Mutating a minibinder against A7UA95

The target is the protein with UniProt accession A7UA95.

Target sequence: ASLSLLSISDLVPDLQFIFFWMSNAIEILYFIQQKSPAYMQTIELMDDKAGSKESLLSATISANEEAMTILEEVIMYTFQQCVYYITKTLYVVLPGLLDCNPFGTEPSSEQCRRAAGVCVCAVCVMPEAVRRVVSVFQTTSDLLQQYQVHSEIQSQMFAYLFFFTNVSLFNQLIDKGPARGWFQRSRVLQIQASVKILLDWAKGAGHNHLAQKFFAKFCSTVTILASPPQQLSQMSWKALCAEHPSLKPVQLHRILTQYQLMAELGPLPIWQPSSEDEAYIYRTVDLLESFENH

Starting binder sequence: SMTYYVFIRTDNPEDLERIAERLRELAREMGLRVEEVIREGDTLLVYIKGTPEQVERFRREVEEWLKSQGIDARVVVLEV

All structures and effects described here come from computation, not from experiment.

1. The starting binder has no reliably modelled pose, and so no assignable contacts. What do Y5Q/R59E, in its strand 1 and helix 2, do? The mutant is predicted to bind just as poorly, and the start remains the current lead. With no dependable interface in either design, contacts offer no explanation.

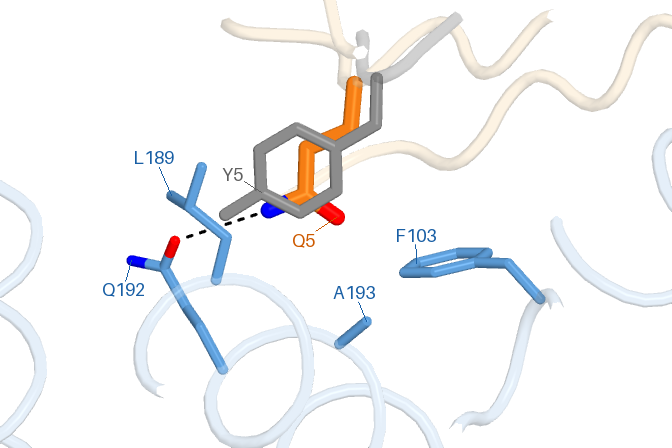
Y5Q with target F103, L189, Q192 and A193; close-ups show old side chains gray, new ones orange and target residues blue. Here and below, any dashes link polar atoms that lie close in one sampled model; a bond that most other predictions lack is treated as absent in the text.

2. How does P52L/E53F fare, placing hydrophobic side chains at helix 2 positions with no known partners? The model finds it no more likely to bind. It still lacks a settled pose, and the mutations are dropped.

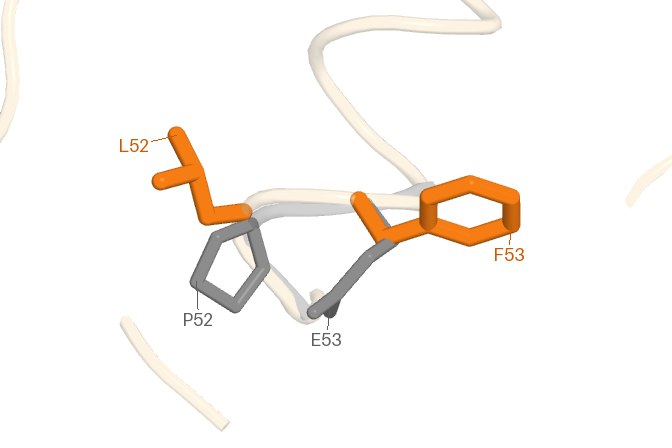
P52L/E53F, with the old binder overlaid on the new pose and no target residue near enough to draw.

3. What about F7I/L45Y, which removes a ring from strand 1 and adds one to strand 3, again with no prior contacts to go on? This is a large predicted gain and becomes the current lead. A defined interface appears: both new residues rest against target F103, while binder Y45 also meets target S186 and L189 and hydrogen-bonds to Q190. Tyrosine plausibly suits this partly greasy, partly polar patch, but neither mutation can be credited alone.

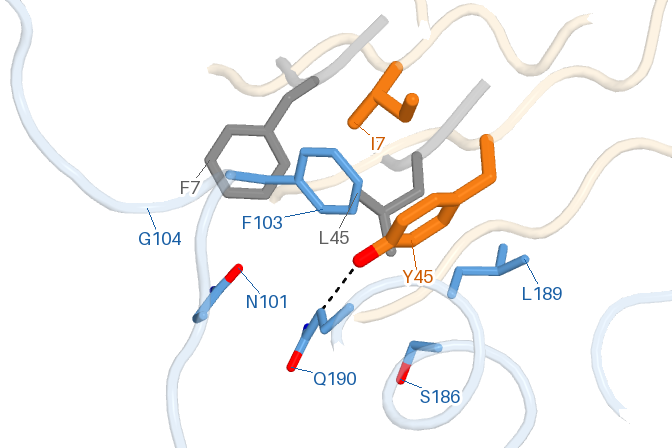
F7I/L45Y with target N101, F103, G104, S186, L189 and Q190.

4. Binder R74, in strand 4, hydrogen-bonds to the backbone of target T105 and lies against E106 and P107. What does R74T do? The mutant is expected to be a weaker binder and is set aside. Threonine touches target P107 and C119 and pairs its backbone with C119, while binder E36 and L78 gain contacts. These apparently do not make up for arginine's reach to the target's T105–E106 loop.

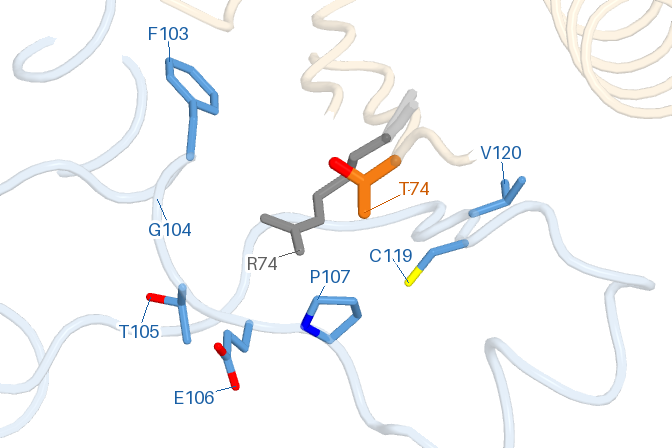
R74T with target F103 through P107, C119 and V120.

5. Binder Y5 hydrogen-bonds to target R185 and the A226 backbone and touches L189. Binder E40, in strand 2, hydrogen-bonds to target S186, and V76, in strand 4, grazes target F103 and V123. What follows from Y5E/E40Q/V76I? The predicted loss is large, so the current lead stays. No reliable pose survives. Replacing a ring with a charge beside target L189 may be responsible, though the other mutations could contribute.

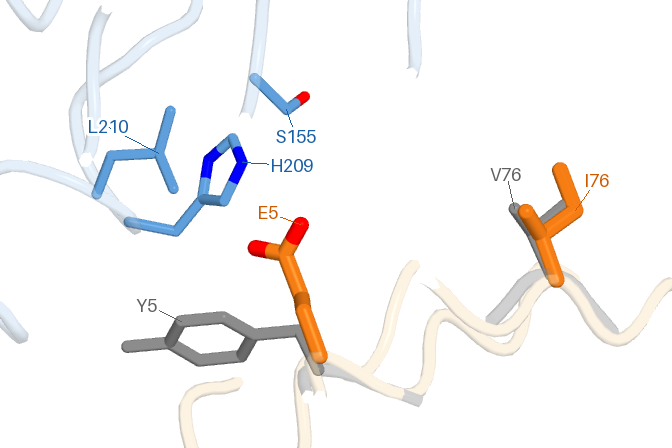
Y5E/V76I, with the old binder overlaid on the new pose, and target S155, H209 and L210.

6. In the binder's sheet, I38 brushes target R185 and L189, E40 bonds to target S186, and Y45 spans target F103, S186, L189 and Q190. How does I38V/E40T/Y45I compare? It is disfavored by the calculation and discarded. The smaller residues all touch the target, but binder I45 has no hydroxyl for target Q190, and binder V75 loses its backbone pairing with target C121. Those losses may matter, although no single mutation is isolated.

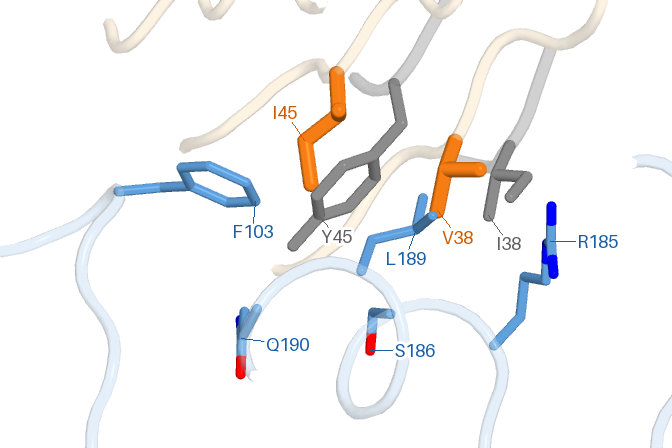
I38V/Y45I with target F103, R185, S186, L189 and Q190.

7. Binder Y47, in strand 3, sits against target P228 and hydrogen-bonds to Q231. What is the effect of Y47V? The mutant is predicted to bind far better and becomes the current lead. Valine only skims target L189 and P228, and binder Y5 loses its bond to target A226, but binder L78 now reaches target F103. Removing the tyrosine may let the sheet settle more favorably; the local contacts alone do not explain the gain.

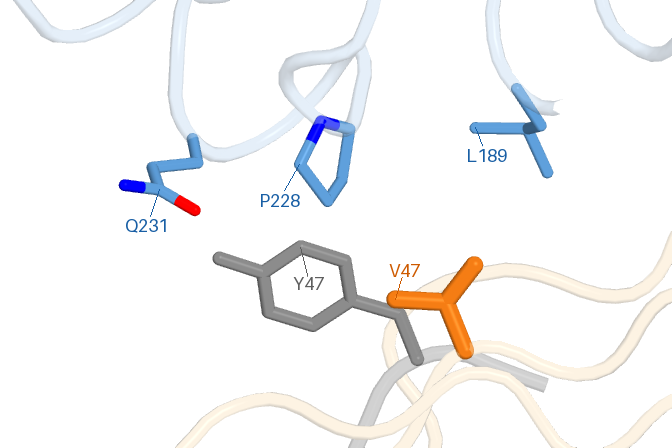
Y47V with target L189, P228 and Q231.

8. Binder I7 leans on target F103. Does shortening it through I7V matter? The prediction is essentially unchanged, and the current lead is kept. Valine still reaches F103, so the extra methyl group seems dispensable. Elsewhere, binder E63 gains a salt bridge to target R114, while binder R74 loses one to target E106.

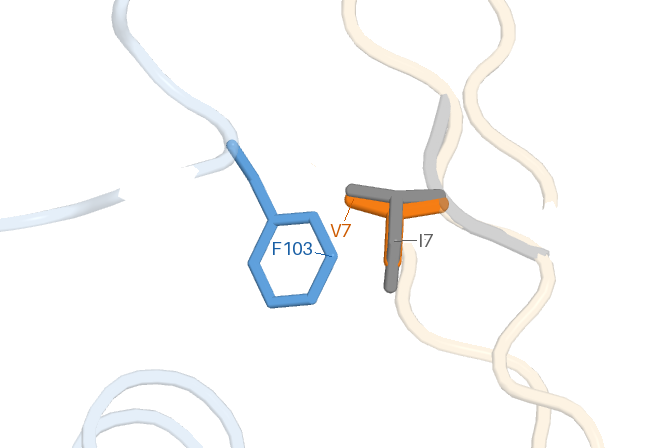
I7V with target F103.

9. In strand 3, binder T43 has no consistent partner, and V47 lightly touches target L189 and P228. What happens with the bulkier T43Y/V47I? There is a slight predicted loss, and neither is kept. Binder Y43 hydrogen-bonds to target N101 and meets F103, and binder I47 sits more firmly on its partners. However, binder R9 no longer rests on target G104, which may offset those additions.

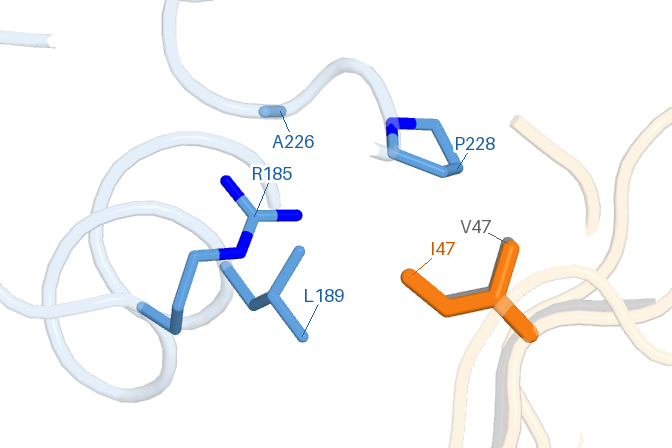
V47I with target R185, L189, A226 and P228.

10. Binder K67, in helix 2, lies along target A115, A116 and V118, while binder T43 is unengaged. How does T43Y/K67E do? It is less likely to bind, by the model, and is dropped. The tyrosine meets target F103, but the glutamate retains only target A116, and binder R9 and L78 lose contacts. Lysine's longer hydrocarbon stem probably suits this nonpolar patch better, though K67E is not tested alone.

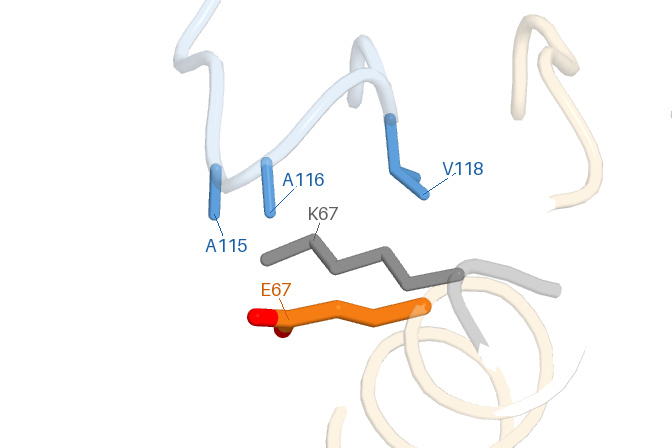
K67E with target A115, A116 and V118.

11. Binder R74 forms a salt bridge with target E106, whereas binder T43 and V47 make little contact. What does T43Y/V47I/R74T give? The calculation slightly disfavors it, leaving the current lead in place. The tyrosine engages target N101 and F103, the isoleucine meets target L189, and the threonine merely grazes target C119. The result resembles T43Y/V47I, suggesting that the salt bridge adds little in this setting.

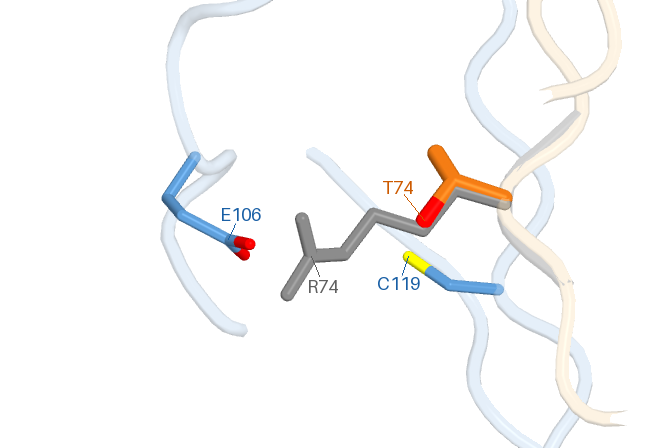
R74T with target E106 and C119.

12. Binder I7 contacts target F103, and binder E40 both touches and hydrogen-bonds to target S186. How does I7V/E40T turn out? It is expected to be a slightly stronger binder and becomes the current lead. Valine keeps its contact, while threonine hardly reaches S186. Since I7V alone is neutral, E40T or the combination probably supplies the gain, for reasons the contacts do not reveal.

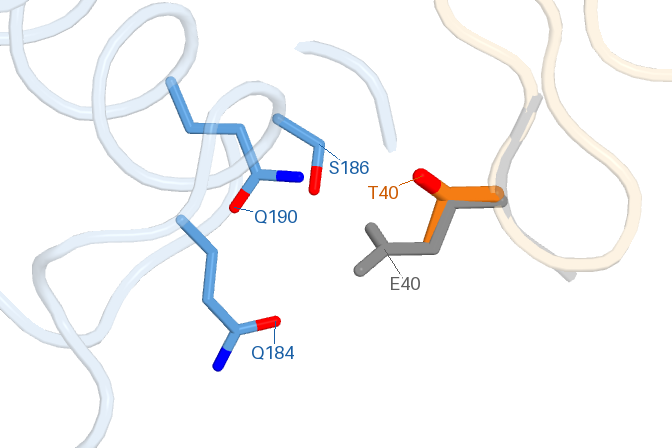
E40T with target Q184, S186 and Q190.

13. Binder V47 skims target L189 and P228, and binder R74 pairs with target E106. What comes of V47W/R74H? Predicted binding is about the same, so the current lead stands. Tryptophan covers target L189 and P228 and bonds to the A226 backbone, and histidine meets target P107 and C119. The salt bridge disappears, as do contacts from binder R9, E36 and I38, so gains and losses may cancel.

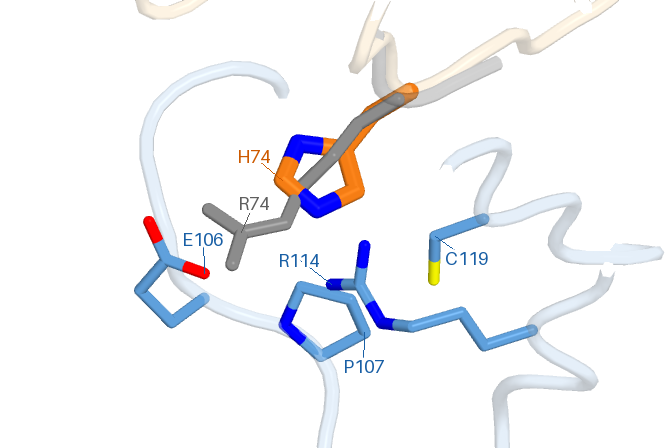
R74H with target E106, P107, R114 and C119.

14. Binder V7 rests on target F103. What does the much larger side chain of V7W do? The calculation shows no clear preference, and valine stays. Tryptophan touches target F103 and G104, but binder R9 loses its hold on G104 and binder I38 leaves target L189. The ring seems to trade one set of contacts for another.

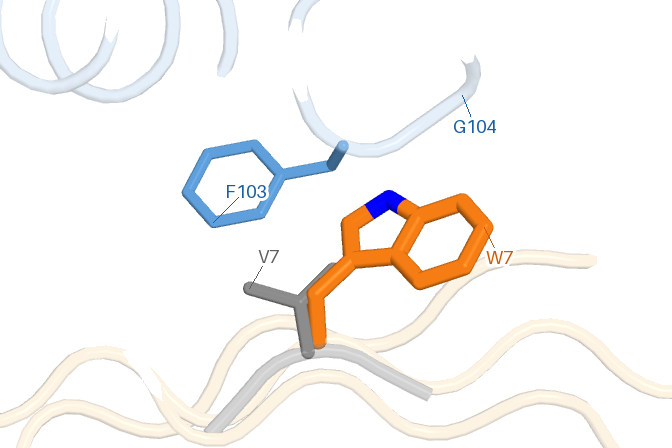
V7W with target F103 and G104.

The best design overall is mutant 12, which carries F7V/E40T/L45Y/Y47V and is predicted to bind far better than the start, with a confidently modelled interface.

Final sequence: SMTYYVVIRTDNPEDLERIAERLRELAREMGLRVEEVIRTGDTLYVVIKGTPEQVERFRREVEEWLKSQGIDARVVVLEV

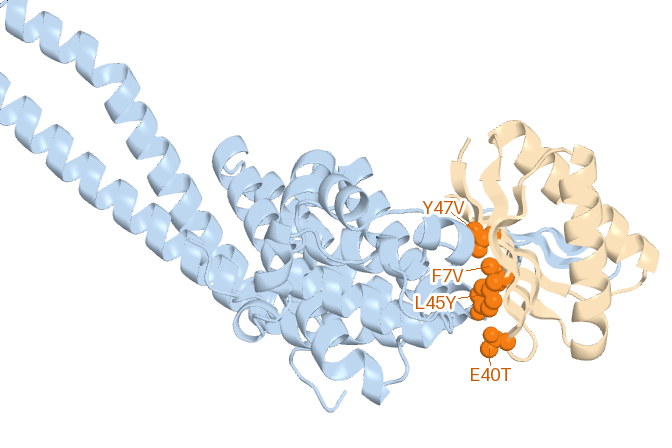
The final complex, with the target pale blue, the binder pale orange and side chains that differ from the start as orange spheres.

The predictions favor a binder sheet that covers target F103 and L189. Tyrosine suits binder position 45, touching both and hydrogen-bonding to target Q190, with nonpolar support from binder Y5, I38, V76 and L78. Position 7 accepts hydrophobic side chains of quite different sizes. At 47, valine is strongly preferred to tyrosine, though bulk is not ruled out, and threonine at 40 may help slightly.

In the favored pose, binder A73 and V75 pair backbones with target G117, C119 and C121, while binder helix 2, including K67, covers the adjoining nonpolar residues. Binder R9 and R74 offer positive charge to target E106, and binder E36 offers negative charge to target R185. The predictions disfavor R74T alone, and combinations that put glutamate at 5 or 67, isoleucine at 45 or tyrosine at 43. Extra contacts do not by themselves bring a predicted gain.